# Mutating an antibody against a thioesterase domain

The target was a thioesterase domain-containing protein, possibly one domain of a longer chain. The site spanned its N-terminal stretch, a pair of strands and a neighboring helix. The binder was an antibody Fv.

Target: MAERESRPLAWLGIETVKAGRGEVALEMEGRPDFADGDRIHRGFLAVLAQSALEGAIAADAVPGQAASGFDLQCNFTGVARAGERLRAVARVVHSGRRTALAECTITGPQGRLIGTATATFQPAEADG

Starting binder: VH: QVQLVQSGAEVKKPGASVKVSCKASGYTFTDYLMNWVRQAPGQGLEWIGWINPNTGSTKYNEKFKGRVTMTRDTSISTAYMELSRLRSDDTAVYYCATTKIFPFLYLEYWGQGTLVTVSS VL: DIQMTQSPSSLSASVGDRVTITCKASQNINDAVAWFQQKPGKAPKALIYSADRLLSGVPSRFSGSGSGTDFTLTISSLQPEDFATYYCQQYWDKPWTFGQGTKLEIK

Predicted starting complex, target first:
Amino acid sequence: MAERESRPLAWLGIETVKAGRGEVALEMEGRPDFADGDRIHRGFLAVLAQSALEGAIAADAVPGQAASGFDLQCNFTGVARAGERLRAVARVVHSGRRTALAECTITGPQGRLIGTATATFQPAEADG
Amino acid sequence: QVQLVQSGAEVKKPGASVKVSCKASGYTFTDYLMNWVRQAPGQGLEWIGWINPNTGSTKYNEKFKGRVTMTRDTSISTAYMELSRLRSDDTAVYYCATTKIFPFLYLEYWGQGTLVTVSS
Amino acid sequence: DIQMTQSPSSLSASVGDRVTITCKASQNINDAVAWFQQKPGKAPKALIYSADRLLSGVPSRFSGSGSGTDFTLTISSLQPEDFATYYCQQYWDKPWTFGQGTKLEIK
């Protein structure tokens, strides 16, 4: 199985809190240095979402089979504020030979909705 | 290659504290959670908690709350677990353990274990 | 806390036998199960993660299956070095918990 260290996740303090086949949950503190004023910059929310989506795909994949993401679409309907602990839950919705689709929901404290994301992935040639 | 090397066996009296160390090599220490697990003689395995070596944040099993403290020194890639107010039923082998594969949380790499004996 | 109930507690078998050990979770834990082998005086050694994924360097006679609440570890043709204690572990929700173990002995 090809293994990859994920240094951006460690730098951002993104932690896995749950991982099963086709489903992961990640958490991240909304650090003040991520914020424009008191609002967390949406780019950091996008990294959190992408990480969860990639995690869900990785947790679903056959060992040794990698997948490459080729889009990320986010809809941010709420605001994440500095000091809040943020949670991203991602699930694989479809897993086929040519494409996989995953969805992610980002929430704040008490499950307050911040946004959703989707991404599509294409299996790369495995064992490489 | 990944190695976790723990401090040596300790004998303690009830009421004392013990601090076990775990030195990591063969990977980037701050990138992965460090877990602590214990095993009483002839018994099964019990998770104590973890520390994020990058941030210093911890999560403890509620069974040990108020008695366990996990710390680390990133300059020497070493994690520590201190258990206070020891009782005879804390006699166990204490292991550090980690995993390297995102997003999985199973305990892949283990230290050799540190026997802590608590006796009157 | 999620309870992991292993069965049997001990098992006697001969070299060449097929052995199955089961683990039942007190709630749905998806596939977040690992299996470990432990020999006396040694740390546990991981064999399987995600219920059915074999770790590198683990012999192919080991396999796992299950999802949800019921999980199995199978050794297809027992070898002399396989006599040990086996544990399942869930990593779905904290605290991580282990089965009580299955001691596999020579018949």

Numbering is sequential along each chain. Binder residues are marked heavy or light, and all others are the target's. Structures and binding effects were computed, not measured. Each mutant was built on the template, the best design so far.

1. This mutant was heavy T28F+L105R with light R53K+K94Y. Heavy L105 had packed on T16, light R53 had hydrogen-bonded to the A59 and A61 backbone, and the others had little contact. Compared with the template, it was predicted to roughly preserve affinity, and was not kept. Heavy F28 met R4, and heavy R105 and light Y94 bonded to the T16 backbone, perhaps offsetting the bonds light K53 lost.

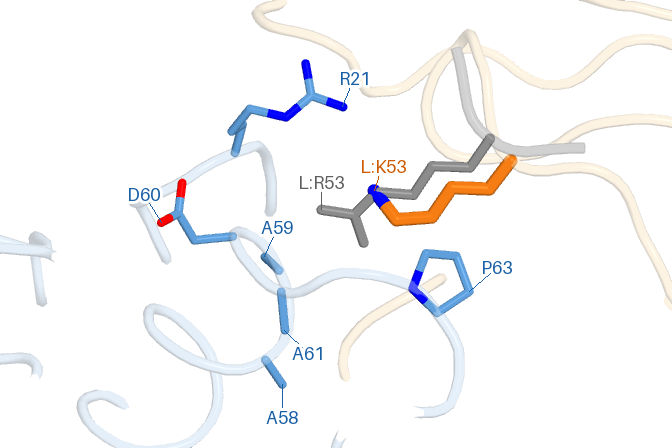
Light R53K near target R21, A59, A61 and P63, with the old side chain gray, the new one orange and target residues blue. In every panel, a dashed line is a polar contact in that particular model; the text follows the consensus of the predictions, so the two can differ.

2. Heavy F102N+P103A came with light R53Q. Heavy F102 had rested on L9, L26 and G55, heavy P103 on V24, G55 and A59, and light R53 on P63 and nearby backbone. Predicted target engagement fell relative to the template. Heavy N102 bonded to T16 but left L26 and G55, heavy A103 barely reached the target, and light Q53 lost the backbone bonds. Reduced nonpolar packing probably contributed.

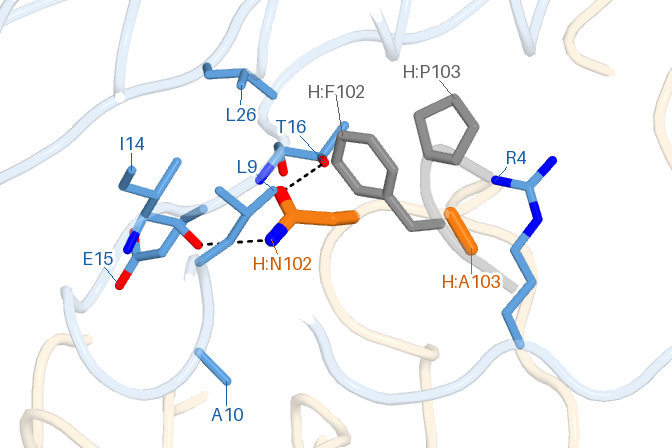
Heavy F102N+P103A with target L9, T16 and L26.

3. Heavy T30I was paired with light D52F+W92F. Heavy T30 had grazed A10, light D52 had formed a salt bridge with R21, and light W92 had covered K18 through G20. Afterward, the binder showed a large predicted loss in affinity. No reliable pose emerged, so removing the charge and shrinking the ring were only suspects.

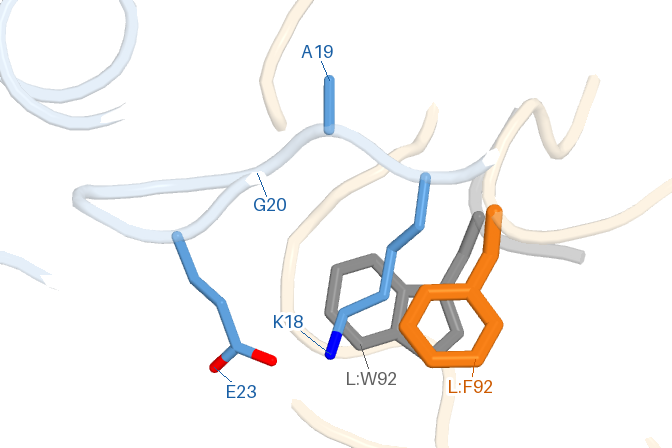
Light W92F with target K18, A19, G20 and E23.

4. Heavy L33A+K100L+I101R changed residues with no steady hold on the target. Compared with the template, it was predicted to enhance affinity, and became the new template. The new side chains made no steady contact either, but heavy W50 now met E15 and heavy P103 reached A58. The loops may have settled differently, though the contacts did not single out a cause.

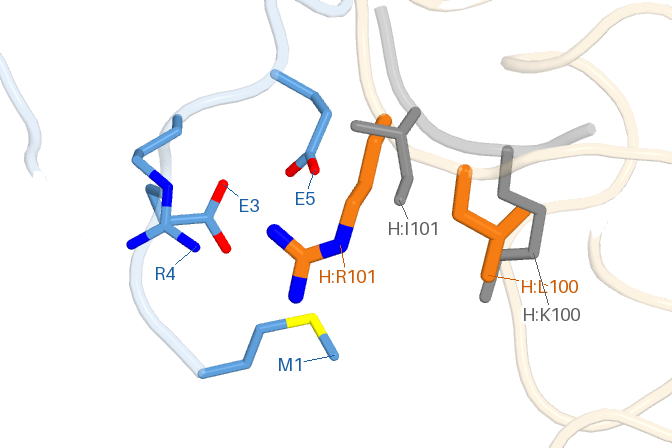
Heavy K100L+I101R with target M1, E3, R4 and E5.

5. Heavy W50Y+N54G joined light Y49K+D93G. Heavy W50 had packed on E15 and heavy N54 on A10, while light Y49 brushed P63 and light D93 paired with K18. Modelled engagement dropped sharply. Heavy Y50 hydrogen-bonded to E15, but the glycines gave up the A10 contact and the K18 salt bridge, which likely cost more.

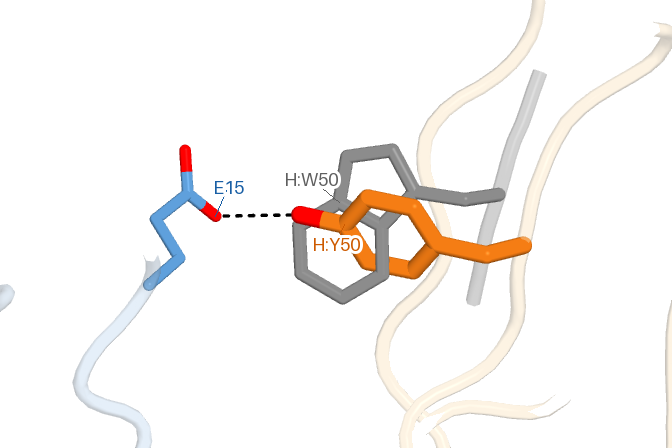
Heavy W50Y beside target E15.

6. Heavy D31G+P103A came with light Y91M. Heavy D31 had leaned on R7, heavy P103 had sat among A19, V24, G55, A58 and A59, and light Y91 had grazed A19. The binder was then expected to lose much affinity, and could not be placed confidently. Alanine fills less space and stiffens a loop less than proline, a plausible but unisolated cause.

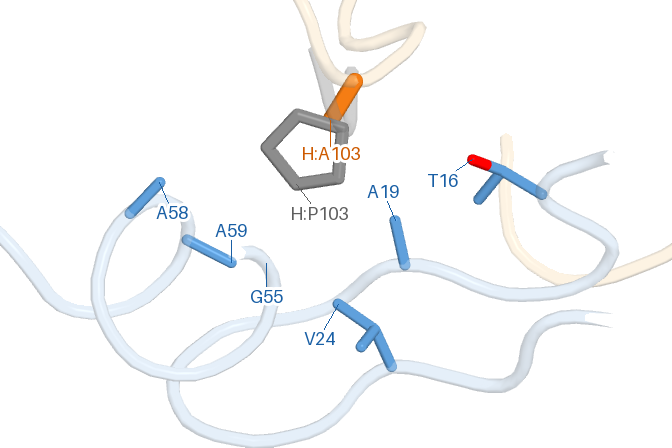
Heavy P103A, overlaid on the template's pose, with target A19, V24, G55, A58 and A59.

7. Heavy P53A+S57N+F102Y was combined with light I29T. Only heavy F102 had steady contacts, with L9, L26 and G55. This set was predicted to enhance affinity, and became the template. Heavy Y102 stayed on G55 and hydrogen-bonded to the S51 backbone, heavy N57 bonded to E15, and heavy L105 spread onto K18 and A19. Tyrosine adds a polar anchor while keeping the ring, which may have helped, although the credit belonged to the set.

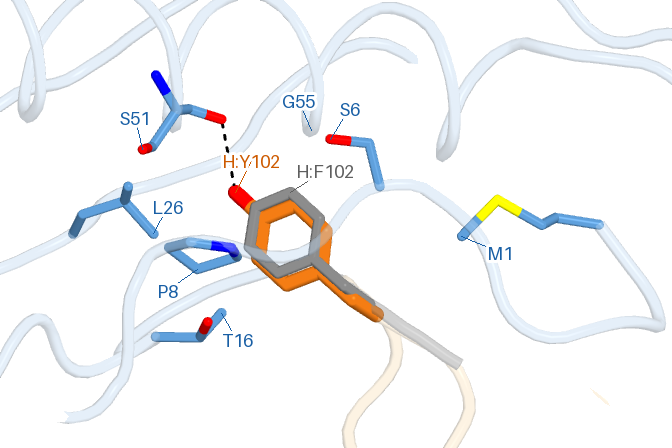
Heavy F102Y with target L26, S51 and G55.

8. Heavy P103E accompanied light D52E+W92G+K94Y. Heavy P103 had filled its nonpolar patch, light D52 had paired with R21, light W92 had covered K18 through G20 and E23, and light K94 had brushed T16 and V17. Predicted engagement fell far below the template's. Heavy E103 paired with R4, light E52 kept R21 and light Y94 bonded to T16. These apparently could not make up for losing the tryptophan's broad face and putting a charge against the helix.

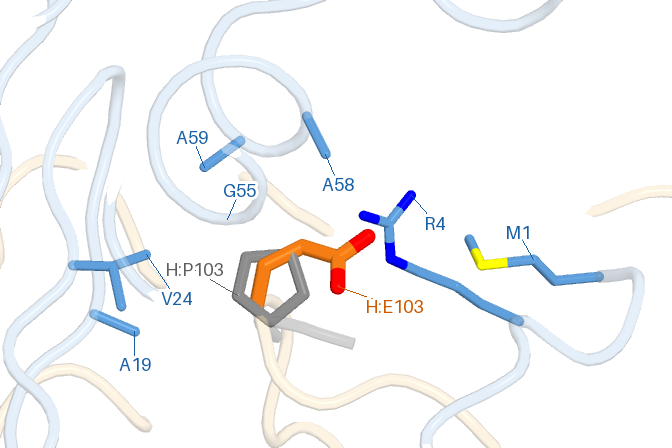
Heavy P103E with target R4, V24, G55, A58 and A59.

9. Heavy P103W came with light A32F+R53Q. Heavy P103 had nestled between strands and helix, light A32 had grazed A19 and G20, and light R53 had bonded to the A59 and A61 backbone. A large loss in affinity was predicted, with no dependable pose. The bulky new rings may have crowded the interface.

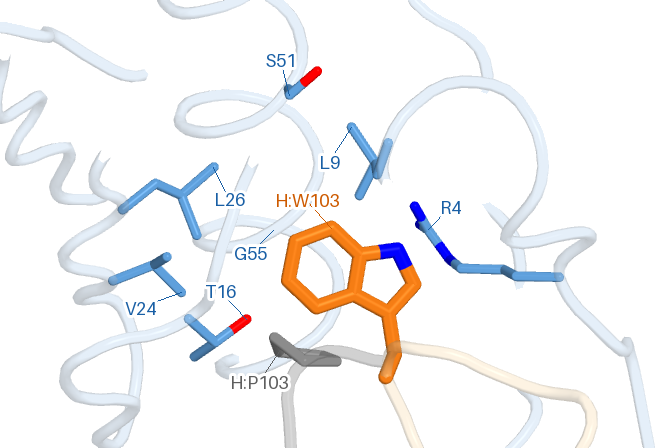
Heavy P103W with target T16, V24, L26 and G55.

10. Heavy Y102F+L105F joined light D93F. Heavy Y102 had bonded to S51, heavy L105 had packed on T16, K18 and A19, and light D93 had paired with K18. Compared with the template, this mutant was predicted to reduce affinity greatly. The phenylalanines all packed, but the S51 bond and K18 salt bridge vanished, and heavy F105 held only T16. Nonpolar bulk seemed a poor substitute for those polar contacts.

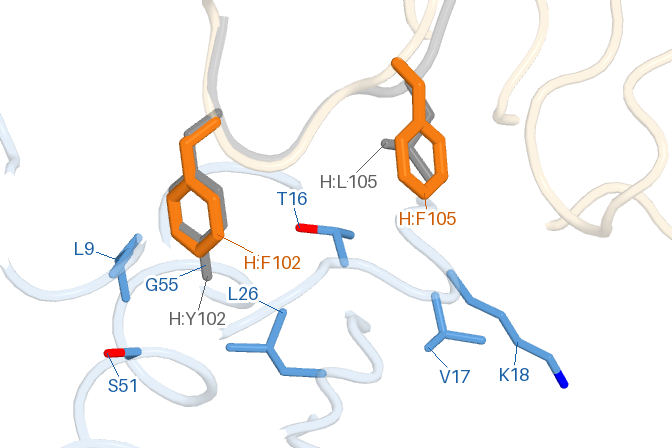
Heavy Y102F+L105F with target T16, K18, L26, S51 and G55.

11. Heavy Y32G+N52H+R101G replaced residues that had only brushed R4, E15 and E3, respectively. Modelled engagement was reduced. The pose shifted, taking heavy P103 off G55 and heavy F104 off A59, and breaking heavy N54's bond to A10. The replaced residues may have supported the loops, which glycines could have loosened.

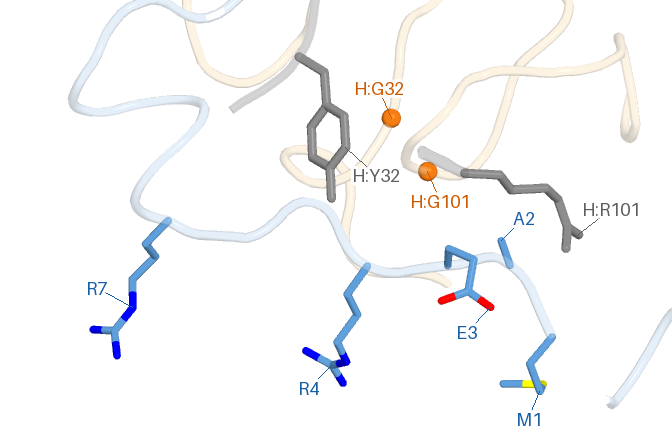
Heavy Y32G+R101G with target E3, R4 and R7.

12. Heavy D31S+Y102H+P103D came with light R53K. Heavy D31 had grazed R7 and A10, while heavy Y102, heavy P103 and light R53 had all held the helix. The binder then showed a steep predicted loss in affinity. Heavy H102 bonded to T16 through its backbone, heavy D103 paired with R4, and light K53 barely made contact. Letting go of the helix was the likely cost.

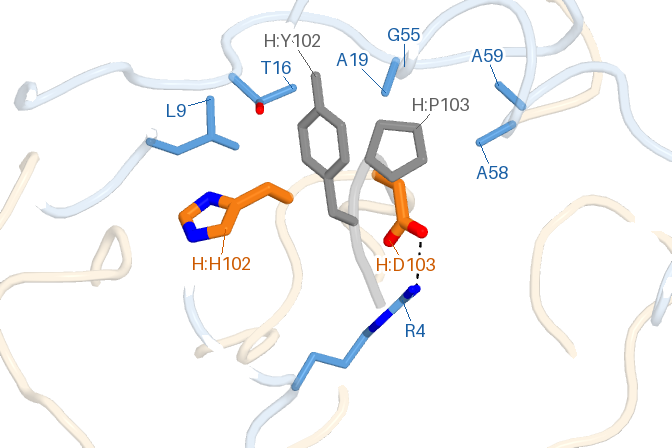
Heavy Y102H+P103D with target R4, T16, G55 and A59.

13. Heavy D31E joined light Y49L+R53G+D93N. Heavy D31 and light Y49 had made glancing contacts, light R53 had held the A59 and A61 backbone, and light D93 had paired with K18. This mutant was predicted to reduce affinity. Light G53 only brushed P63, and light N93 traded the salt bridge for a hydrogen bond, probably weakening both anchors.

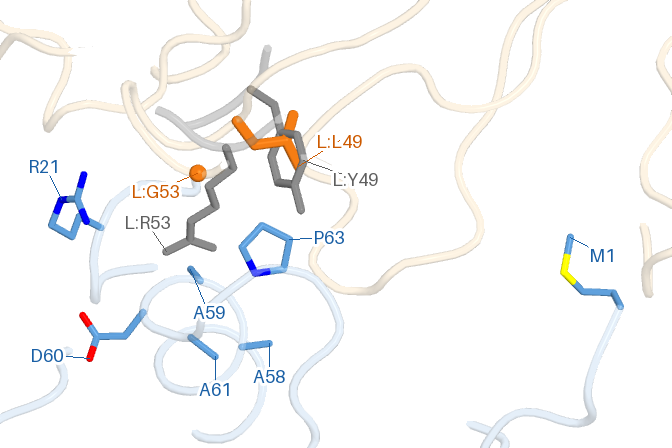
Light Y49L+R53G with target R21, A59, A61 and P63.

14. Heavy D31S+Y102K came with light Y49I+D93S. Heavy Y102 had held S51 and G55, light D93 had paired with K18, and the others had touched only lightly. Predicted engagement declined. Heavy S31 and K102 met E5, the lysine through a salt bridge, and light I49 packed on P63. Those gains evidently did not replace the helix contacts and the K18 pairing.

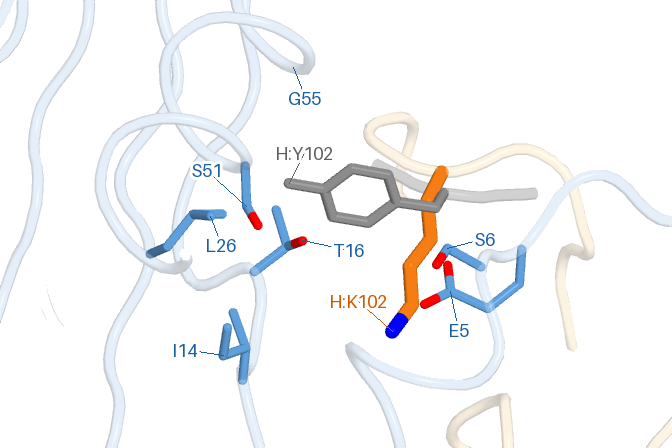
Heavy Y102K with target E5, S51 and G55.

15. Heavy Y32I+L107P was paired with light W96F. Heavy Y32 had grazed R4, light W96 had grazed V17, and heavy L107 had no steady contact. The binder showed a predicted gain in affinity and became the template. The new residues hardly touched the target, but heavy D31 packed on R7 and heavy T55 on E15. The benefit was presumably indirect, perhaps from proline stiffening CDR-H3.

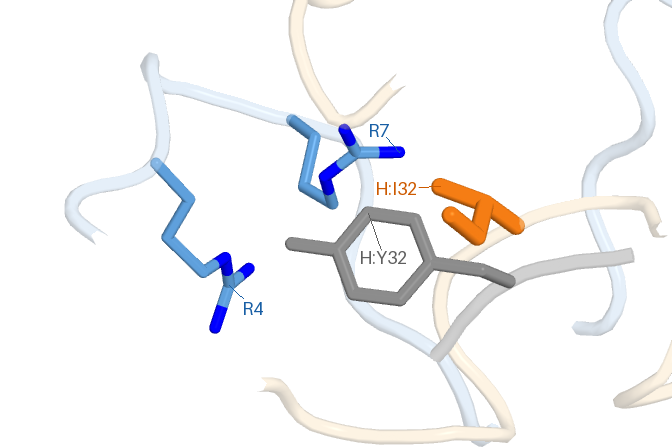
Heavy Y32I with target R4 and R7.

16. Heavy Y102E+L105Y joined light R53L. Heavy Y102 had contacted S6 through P8, S51 and G55, heavy L105 had covered T16, K18 and A19, and light R53 had bonded to the D60 and A61 backbone. Compared with the template, the mutant was predicted to reduce affinity. Heavy E102 turned to R4, heavy Y105 kept only T16, and light L53 only P63. Heavy P103 also left G55, suggesting a looser grip on the helix.

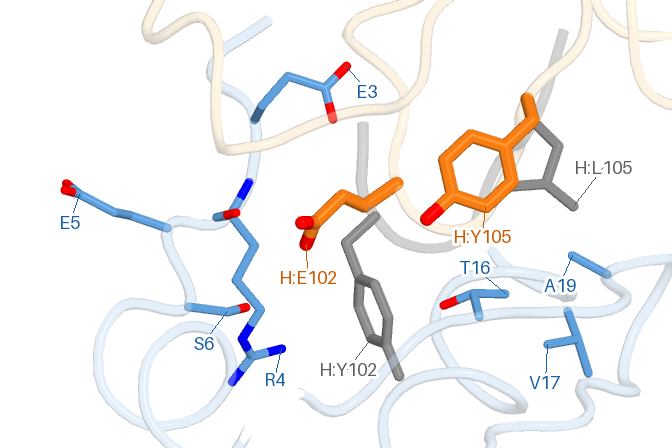
Heavy Y102E+L105Y with target R4, T16 and A19.

17. This mutant was heavy T55S+R101A+P103N. Heavy T55 had contacted G13 and E15, heavy R101 had brushed E5 and R7, and heavy P103 had occupied its usual patch. Modelled engagement was greatly reduced. Heavy A101 packed on A2 and E3, but heavy S55 and N57 lost E15, and heavy N103 merely skimmed the patch. Both losses probably mattered.

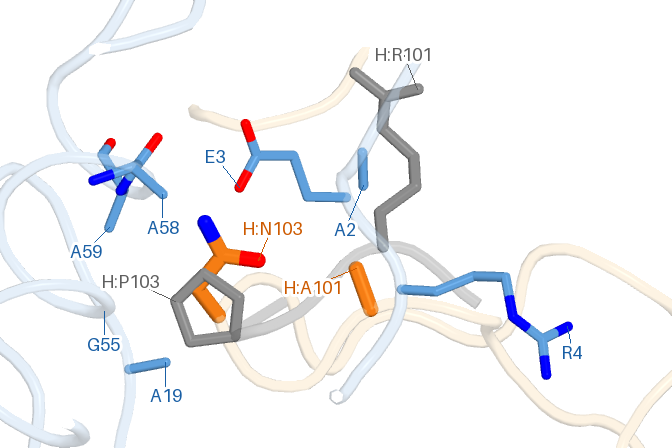
Heavy R101A+P103N with target A2, E3, G55, A58 and A59.

Mutant 15 was the best design, with a confidently modelled interface and predicted binding far better than the start's. It carried heavy Y32I+L33A+P53A+S57N+K100L+I101R+F102Y+L107P and light I29T+W96F.

Final binder: VH: QVQLVQSGAEVKKPGASVKVSCKASGYTFTDIAMNWVRQAPGQGLEWIGWINANTGNTKYNEKFKGRVTMTRDTSISTAYMELSRLRSDDTAVYYCATTLRYPFLYPEYWGQGTLVTVSS VL: DIQMTQSPSSLSASVGDRVTITCKASQNTNDAVAWFQQKPGKAPKALIYSADRLLSGVPSRFSGSGSGTDFTLTISSLQPEDFATYYCQQYWDKPFTFGQGTKLEIK

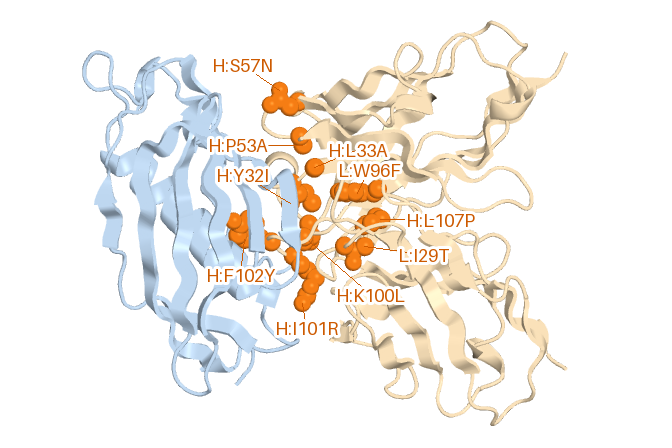
The final complex, with the target pale blue, the binder pale orange and side chains that differ from the start as orange spheres.

Every mutant combined several mutations, so the preferences of single positions remained inferences. At the center, the predictions favored a compact, nonpolar proline at heavy 103 against A19, V24 and the helix, and a tyrosine at heavy 102 reaching the S51 backbone. Heavy F104 and L105 added nonpolar packing, and light W92 laid a broad ring over K18 through G20.

Around that core, they favored acidic side chains at light 31 and 52 for R21 and at light 93 for K18, with hydrogen-bonding side chains at heavy 54, 55 and 57 for A10 and E15. Arginine at light 53 held the backbone at the helix's end, though one mutant with lysine there broke even. Mutations just outside the interface appeared in every predicted improvement.

The predictions argued against replacing heavy P103, shrinking light W92, neutralizing light D93, or trading the helix contacts for salt bridges to the target's N-terminal stretch.